Biochemist: An arginine on a loop marks this site on the target, a thioredoxin domain-containing protein from Undibacterium. The binder is a 90-residue minibinder.

Target sequence: MWKRFNLRRQWLNTGLLLAFFLFSNIAQAAALDFTTQSWNRFVQQNKAAIVVFTSTDCSHCPSVVEALHQQLQNGKQGHRVPLHLVVMDGADEPAALQHGHYTLADQLWVFQGNPAALQYSVNAKWRGITPYIVLVSQQQAEFILGKPDSARLQDWLEKVKSNPAK

Starting binder sequence: MEVTSAEEDGDEYTLIKNDEGEYELFIYTYDYYSGGDYYYYLSFYIYYDDDNATVEPDYDEYYDYYDDYYYYYESYDYEELLRVFFRLLQ

A model of the two together, with the target as the first chain:
């Protein structure tokens, strides 16, 4: 499957270059650590984003993420709102994050710390039911439990587009 | 925010004291009847004043759209929750 290893050997035949060759197949961005500090910093950046809180055993999460991704794909190039997935148990399941709906995210996160405390820092009223969607814009957050209404999401996207924060 | 955790009888308990000094006790539990793959957080407000402690479930109509949530809340003995609270308060 990776027969291309031989293709580079003749041109780059040094031990150091072989080490660089082995790293050339990195396909996905690493997941970020989700902490209270990193979440607070993210919200304070005043950038629009859609954040989906998930777990590896969430049966409804794949279809919701796919629907969100499809709706975002219909937006204009260059002004697309990024899709973030927070996989709360993802630090325990790193291989699972390389497949399926997780590949639709522009950025993955995994919880690092006490799950109840992290969930509380997102919204003290949230009880950990997934999928949980956070629409972040202008240092404000709107919370949606479950699949967002498509028209509501579209209205939010239009507001963000007309009042972009850098 | 102050955070303390313990495991008891297969449940994970997390006590949060917020910056206003209010206590909330979270329970991470497992649902065998839904196929055994779902974990839920339940939470209880703990009102603690002058050796008096009372428990109030943290219901929210929005998070109650799965009809089974009140069964999980009703299955907990408040005296046992307070015992866990005082253990974690140390």
């Amino acid at each position: 499957m990776w027969k291309r290893f031989n293709l580079r050997r003749q041109w780059l035949n040094t031990g150091l270059l072989l080490a660089f060759f082995l790293f050339s197949n990195i396909a996905q961005a690493a997941a970020l650590d989700f902490t209270t500090q990193s979440w607070n910093r993210f919200v304070q950046q005043n950038k629009a984003a859609i954040v989906v809180f998930t777990s590896t055993d969430c049966s409804h999460c794949p279809s919701v993420v796919e629907a969100l991704h499809q709706q975002l794909q219909n937006g204009k190039q260059g002004h697309r709102v990024p899709l973030h997935l927070v996989v709360m148990d993802g630090a325990d399941e790193p291989a699972a994050l390389q497949h399926g709906h997780y590949t639709l995210a522009d950025q993955l996160w995994v919880f690092q710390g006490n799950p109840a405390a992290l969930q509380y820092s997102v919204n003290a009223k949230w009880r950990g039911i997934t999928p949980y969607i956070v629409l972040v814009s202008q240092q404000q957050a709107e919370f949606i439990l479950g699949k967002p209404d498509s028209a509501r999401l579209q209205d939010w996207l239009e507001k963000v587009k007309s009042n972009p924060a850098k | 925010m102050e955070v303390t955790s313990a495991e008891e009888d297969g449940d994970e308990y997390t006590l949060i004291k917020n910056d206003e000094g209010e206590y909330e006790l979270f329970i991470y539990t497992y649902d065998y009847y839904s196929g055994g793959d779902y974990y839920y957080y339940l939470s209880f407000y703990i009102y603690y004043d002058d050796d008096n402690a009372t428990v109030e479930p943290d219901y929210d109509e929005y998070y109650d759209y799965y009809d089974d949530y009140y069964y999980y809340y009703e299955s907990y003995d408040y005296e046992e929750l307070l015992r866990v609270f005082f253990r974690l308060l140390q």

Structural biologist: Every structure and binding outcome we discuss comes from computation, not experiment. Each step mutates the working design, the best binder so far, and is judged against it.

Biochemist: Take M to L at position 1 and Y to W at position 65. M1 rests on target Y120, while Y65 grazes target I129 and L145. How do you rate that?

Structural biologist: Neutral, by prediction, so the starting design stays. The binder shifts, L1 still meets Y120, and W65 has no lasting contact. Leucine seems an adequate hydrophobic substitute for methionine.

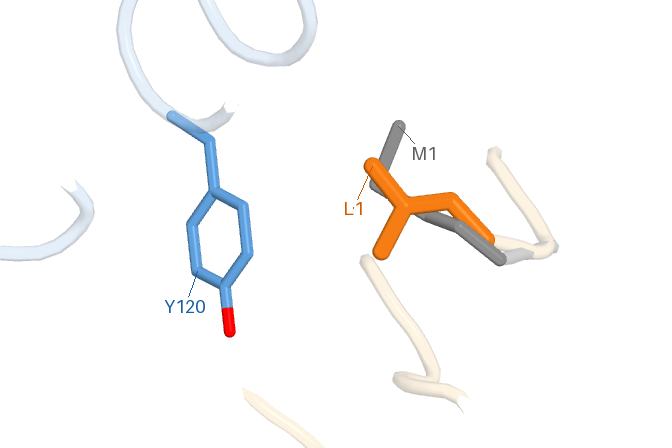
M to L at position 1 beside target Y120, with the old binder overlaid on the new pose, the old side chain gray, the new orange and target residues blue. Here and below, any dashes link polar atoms that lie close in one sampled model; the discussion ignores those that don't recur across predictions.

Biochemist: Binder N18 hydrogen-bonds to target Y120, and binder D58 forms a salt bridge with that arginine, R127. Would you anticipate weaker binding from N to D at position 18 and D to Y at position 58?

Structural biologist: No, comparable binding is predicted, and neither is kept. D18 only brushes Y120, while Y58 lies against R127. A ring against arginine may partly replace the charge pairing.

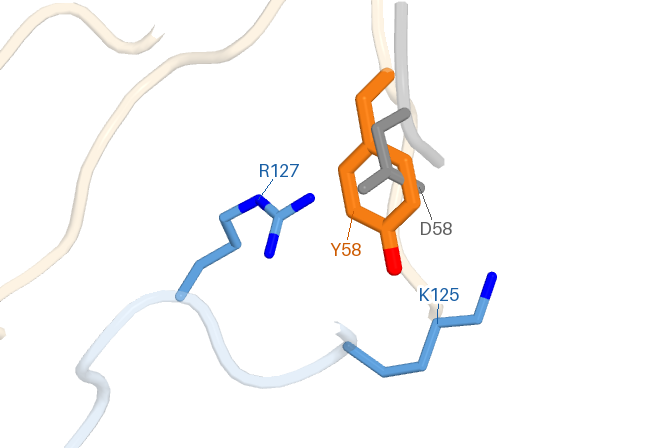
D to Y at position 58, with target K125 and R127.

Biochemist: Assess T to Y at position 14 with Y to D at position 63. T14 hydrogen-bonds to target N114 and touches A116; Y63 lies on target I129 and L145.

Structural biologist: A large loss of affinity is predicted, with no reliable placement of the binder. Crowding at strand position 14 or a charge beside hydrophobic residues could each be responsible.

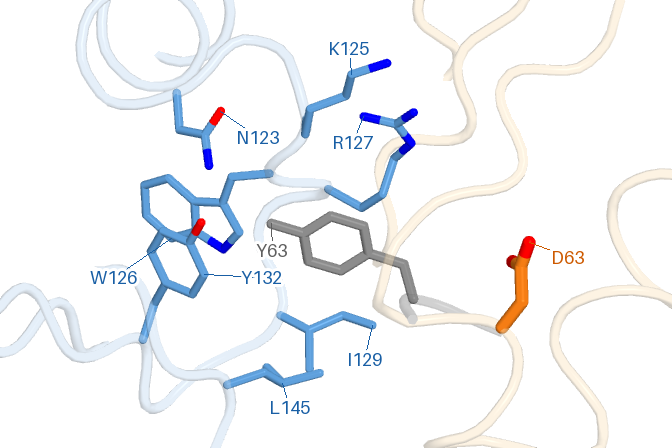
Y to D at position 63, with target residues including I129 and L145.

Biochemist: Do M to K at position 1 and V to T at position 3 reduce affinity? The old residues sit against target Y120 and A117, respectively.

Structural biologist: Yes, predicted affinity falls sharply, and no convincing complex emerges. Both mutations add polarity opposite the target helix, which probably prefers hydrophobic cover there.

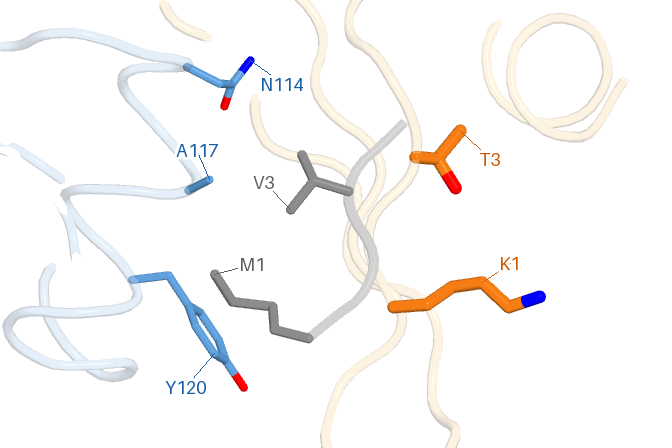
M to K at position 1 and V to T at position 3, with target N114, A117 and Y120.

Biochemist: Binder E24 pairs with target R127, and binder Y62 touches target L145 and hydrogen-bonds to its backbone. With E to D at position 24 and Y to L at position 62, would binding suffer?

Structural biologist: No, it is expected to hold steady, leaving the working design unchanged. In a shifted pose, D24 skims target Y120 and L62 meets R127. New contacts, including binder M1 on target A117, may offset those lost.

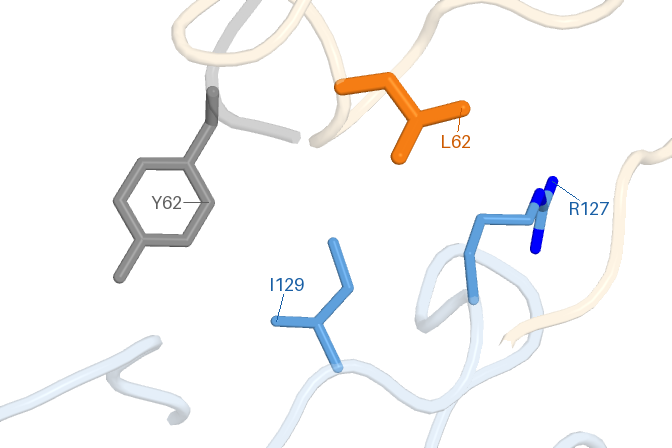
Y to L at position 62 near target R127 and I129, with the old binder overlaid on the new pose.

Biochemist: Evaluate I to V at position 16 with Y to K at position 66. I16 leans on target Y120, and Y66 on target I129.

Structural biologist: A much worse binder by prediction, without a dependable pose. Shortening one hydrophobic side chain and charging the other may both weaken packing, but I can't separate them.

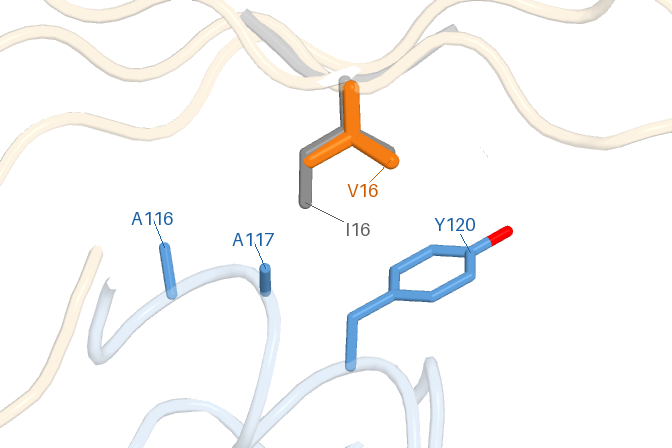
I to V at position 16, with target A116, A117 and Y120.

Biochemist: Rate Y to P at position 39 with D to G at position 60. These binder loop residues only graze target D57 and K125, respectively.

Structural biologist: Beneficial, the predictions say, and both enter the working design. The new residues still make only light contact, but binder D58 gains a backbone hydrogen bond to target R127, binder E61 bonds to target N123, and binder M1 reaches target A117. Proline restricts a backbone and glycine frees it, so the loops may position their neighbors better.

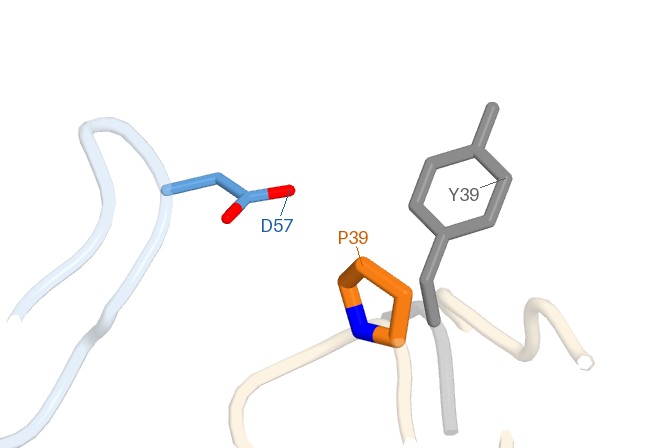
Y to P at position 39, with target D57.

Biochemist: Binder I16 now touches target A117 and Y120, while binder Y65 has no stable partner. Would you anticipate weaker binding from I to T at position 16 and Y to W at position 65?

Structural biologist: Yes, far weaker binding is predicted, and the pose is uncertain. W65 is tolerated in the earlier pairing, so suspicion falls on T16. Like valine, threonine may be too small to cover that helix surface.

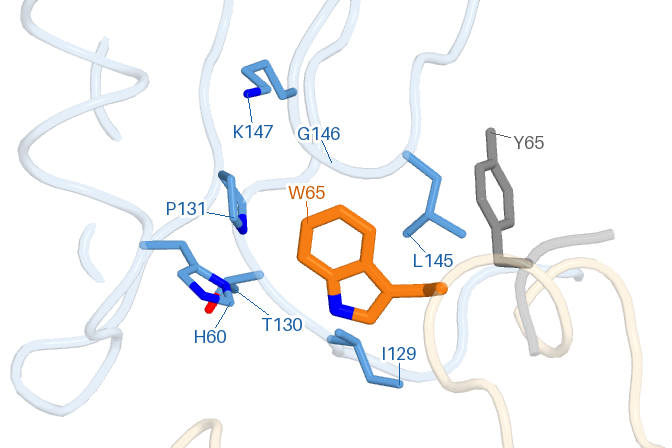
Y to W at position 65, with target residues including H60, I129 and L145.

Biochemist: Is affinity likely to rise or fall with Y to S at position 32 and Y to H at position 38? Y32 makes no persistent contact, and Y38 brushes target S55 and D57.

Structural biologist: It is predicted to fall. S32 stays unengaged, H38 grazes target I129, and binder Y40 gains a hydrogen bond to target D57. These contacts don't explain the loss.

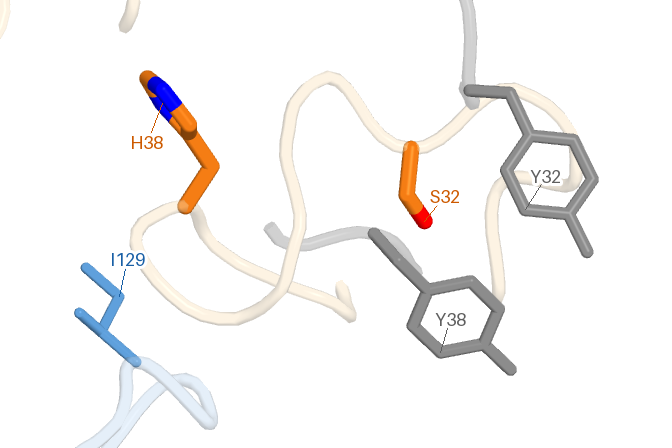
Y to H at position 38 and Y to S at position 32, with target I129 and the old binder overlaid on the new pose.

Biochemist: Binder E24 now only skims target Y120 and R127. Binder E61 hydrogen-bonds to target N123 and Y132 and pairs backbones with K125. Do E to G at position 24 and E to P at position 61 reduce affinity?

Structural biologist: Yes, the computed drop is large, despite new backbone bonds elsewhere. G24 loses contact and P61 scarcely reaches K125. Proline lacks both a carboxylate and a backbone NH, which could explain the missing bonds, though G24 may contribute to the loss.

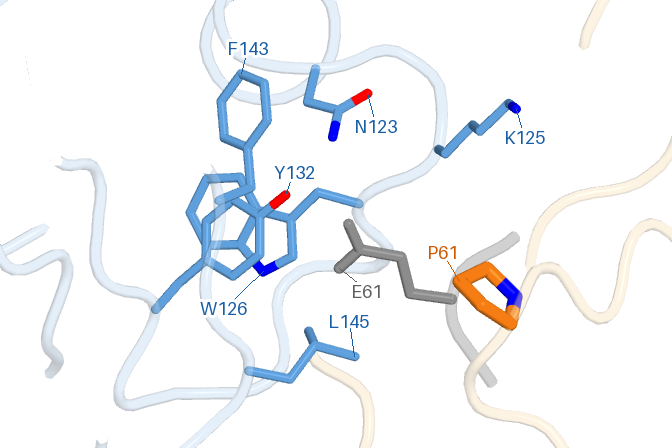
E to P at position 61, with target residues including N123, K125 and Y132.

Biochemist: Would binding suffer with S to E at position 5 and S to G at position 43? These strand serines hydrogen-bond to target N114 and R127, respectively.

Structural biologist: No, predicted binding improves, and both are carried forward. E5 keeps the N114 bond and adds packing, while G43 hardly touches R127. Backbone pairing with R127 passes from binder Y41 to Y40, and binder G36 pairs with target T130. Removing a side chain may let the backbones settle together, but either mutation could supply the gain.

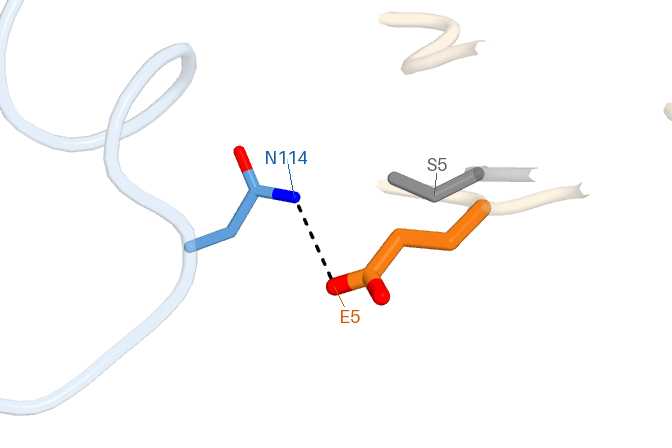
S to E at position 5, with target N114.

Biochemist: Evaluate F to M at position 26 with E to R at position 61. F26 rests on target Y120, and E61 bonds to target Y132 and the K125 backbone.

Structural biologist: A far worse binder, as modelled. The pose moves, putting M26 on target A116 and R61 against target R127, and binder E24 loses its salt bridge. A positive charge probably sits poorly beside K125 and R127, although losing the ring may also matter.

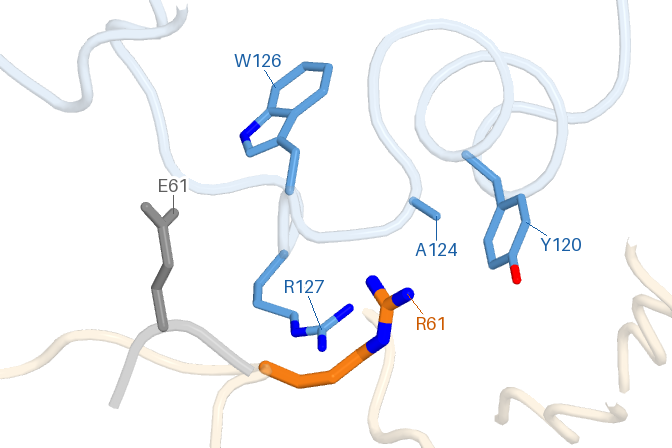
E to R at position 61 near target Y120, A124, W126 and R127, with the old binder overlaid on the new pose.

Biochemist: Assess E to Y at position 24 with E to Y at position 61. E24 currently forms a salt bridge with target R127, and E61 holds target K125 and Y132.

Structural biologist: Expect a large loss of affinity. The binder shifts, Y24 lies on target Y120 and A124, and Y61 finds no steady partner. The first strand also loses packing. Since D24 gives up the salt bridge harmlessly in an earlier step, losing E61 is the likelier cause.

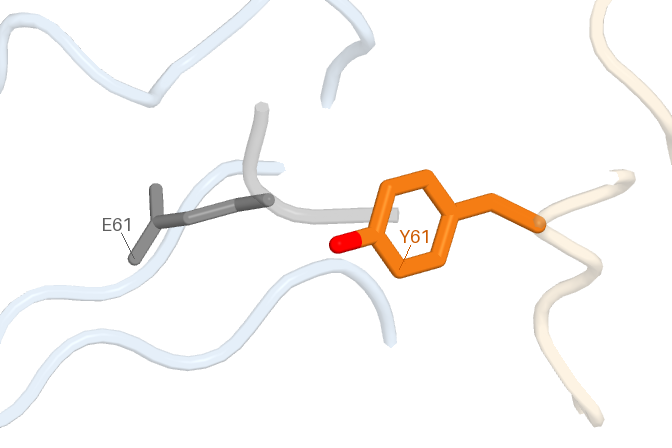
E to Y at position 61, with the old binder overlaid on the new pose and no target residue near enough to draw.

Biochemist: Binder D58 now forms salt bridges with target K125 and R127, which binder G60 merely brushes. Would you anticipate weaker binding from D to W at position 58 and G to Y at position 60?

Structural biologist: Yes, much weaker binding is predicted. The pose changes, W58 leans on R127 without the charge pairing, and Y60 has no lasting contact. Tyrosine at 58 is tolerated in the starting design, so either the aspartate matters more now, tryptophan is too bulky, or the loop needs its glycine.

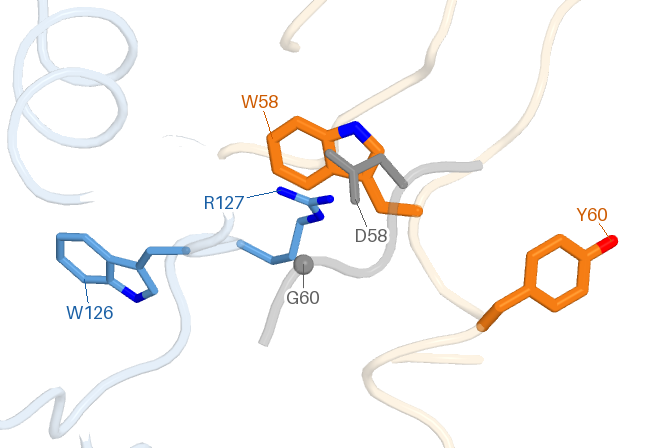
D to W at position 58 and G to Y at position 60 near target W126 and R127, with the old binder overlaid on the new pose.

Biochemist: Is affinity likely to be gained or lost with E to D at position 5 and G to R at position 35? E5 bonds to target N114, and G35 pairs backbones with target D57.

Structural biologist: Likely neither; predicted affinity holds, and the working design stays. D5 keeps the N114 bond, and R35 forms a salt bridge with target D57. Exchanging one polar interaction for another may bring little net benefit.

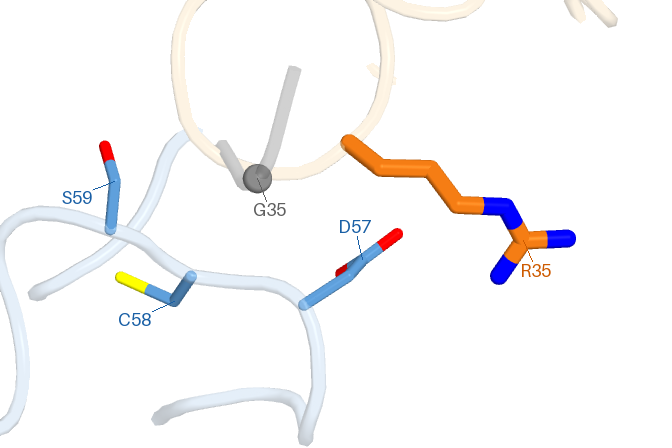
G to R at position 35, with target D57, C58 and S59.

Biochemist: Do M to F at position 1 and E to K at position 61 reduce affinity? M1 covers target A117 and Y120, and E61 bonds to target K125 and Y132.

Structural biologist: Yes, modelled affinity drops steeply. F1 touches target Y120 and S121, while K61 only grazes target K125 and F143. Binder D58 also loses its backbone bond to target R127. The missing glutamate bonds again look responsible, though I can't clear F1.

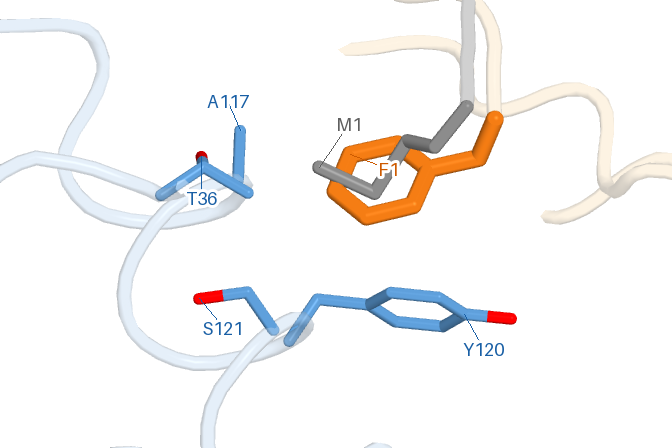
M to F at position 1, with target T36, A117, Y120 and S121.

Biochemist: With Y to F at position 66 and D to S at position 77, would binding suffer? Neither old residue has a stable target contact in the working design.

Structural biologist: No, binding is predicted to improve, and both are kept. F66 settles on target I129, binder Y62 packs against target L145, and S77 remains unengaged. Dropping the hydroxyl plausibly suits this hydrophobic patch, although removing a charge at 77 could help too.

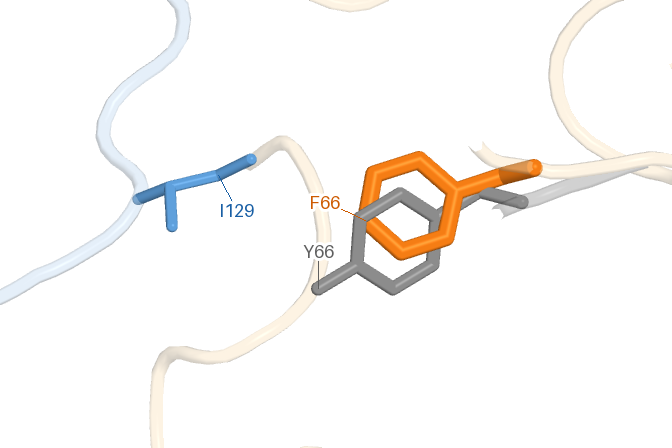
Y to F at position 66, with target I129.

Biochemist: Evaluate F to Y at position 26 with E to Y at position 61. F26 contacts target Y120, and E61 still bonds to target K125 and Y132.

Structural biologist: A much worse binder by prediction, with no trustworthy pose. That fits the other replacements of E61, but the added hydroxyl at 26 is never examined alone.

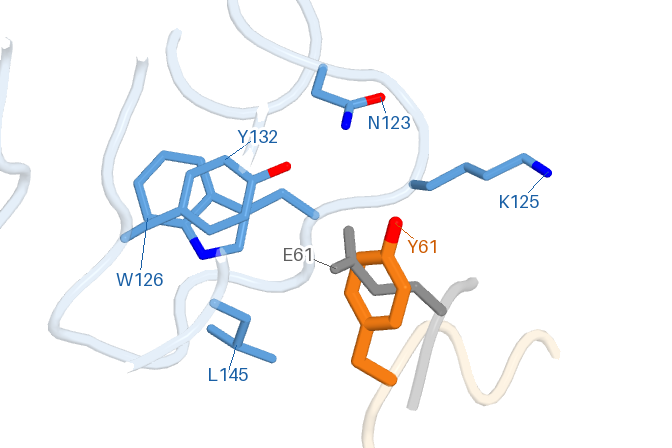
E to Y at position 61, with target residues including K125, W126 and Y132.

Biochemist: Which design comes out best overall?

Structural biologist: The one combining Y to P at position 39, D to G at position 60, S to E at position 5, S to G at position 43, Y to F at position 66 and D to S at position 77. It is predicted to bind far better than the start, with a confidently modelled interface.

Its sequence: MEVTEAEEDGDEYTLIKNDEGEYELFIYTYDYYSGGDYPYYLGFYIYYDDDNATVEPDYGEYYDYFDDYYYYYESYSYEELLRVFFRLLQ

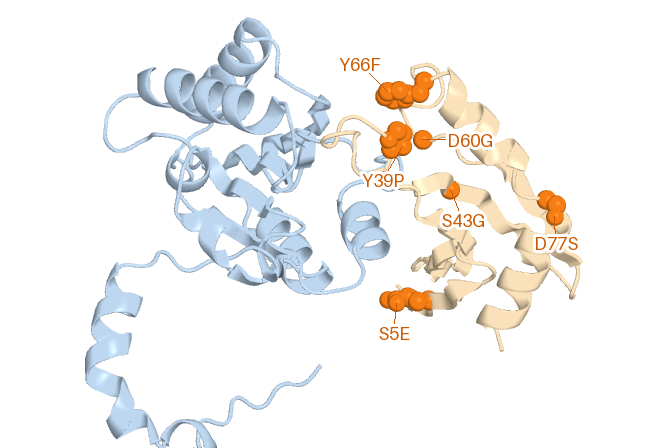
The whole final complex, with the target pale blue, the binder pale orange and side chains that differ from the start as orange spheres.

Biochemist: So what does this target want from a binder?

Structural biologist: The predictions favor hydrophobic side chains at binder positions 1, 3, 16 and 26 over target A117 and Y120, with hydrogen-bonding residues at 5 and 14 for target N114. Around target K125 and R127 they favor the binder's acids E24, D58 and especially E61, which also bonds to target Y132. Binder Y62 and F66 supply aromatic cover for the target's I129 and L145 patch. Binder P39, G43 and G60 may help the backbones meet.

The mutations come in pairs, so individual roles remain inferences. Still, the predictions argue against replacing E61, shrinking I16, putting bulky rings at both 58 and 60, or bringing charge onto the hydrophobic contacts.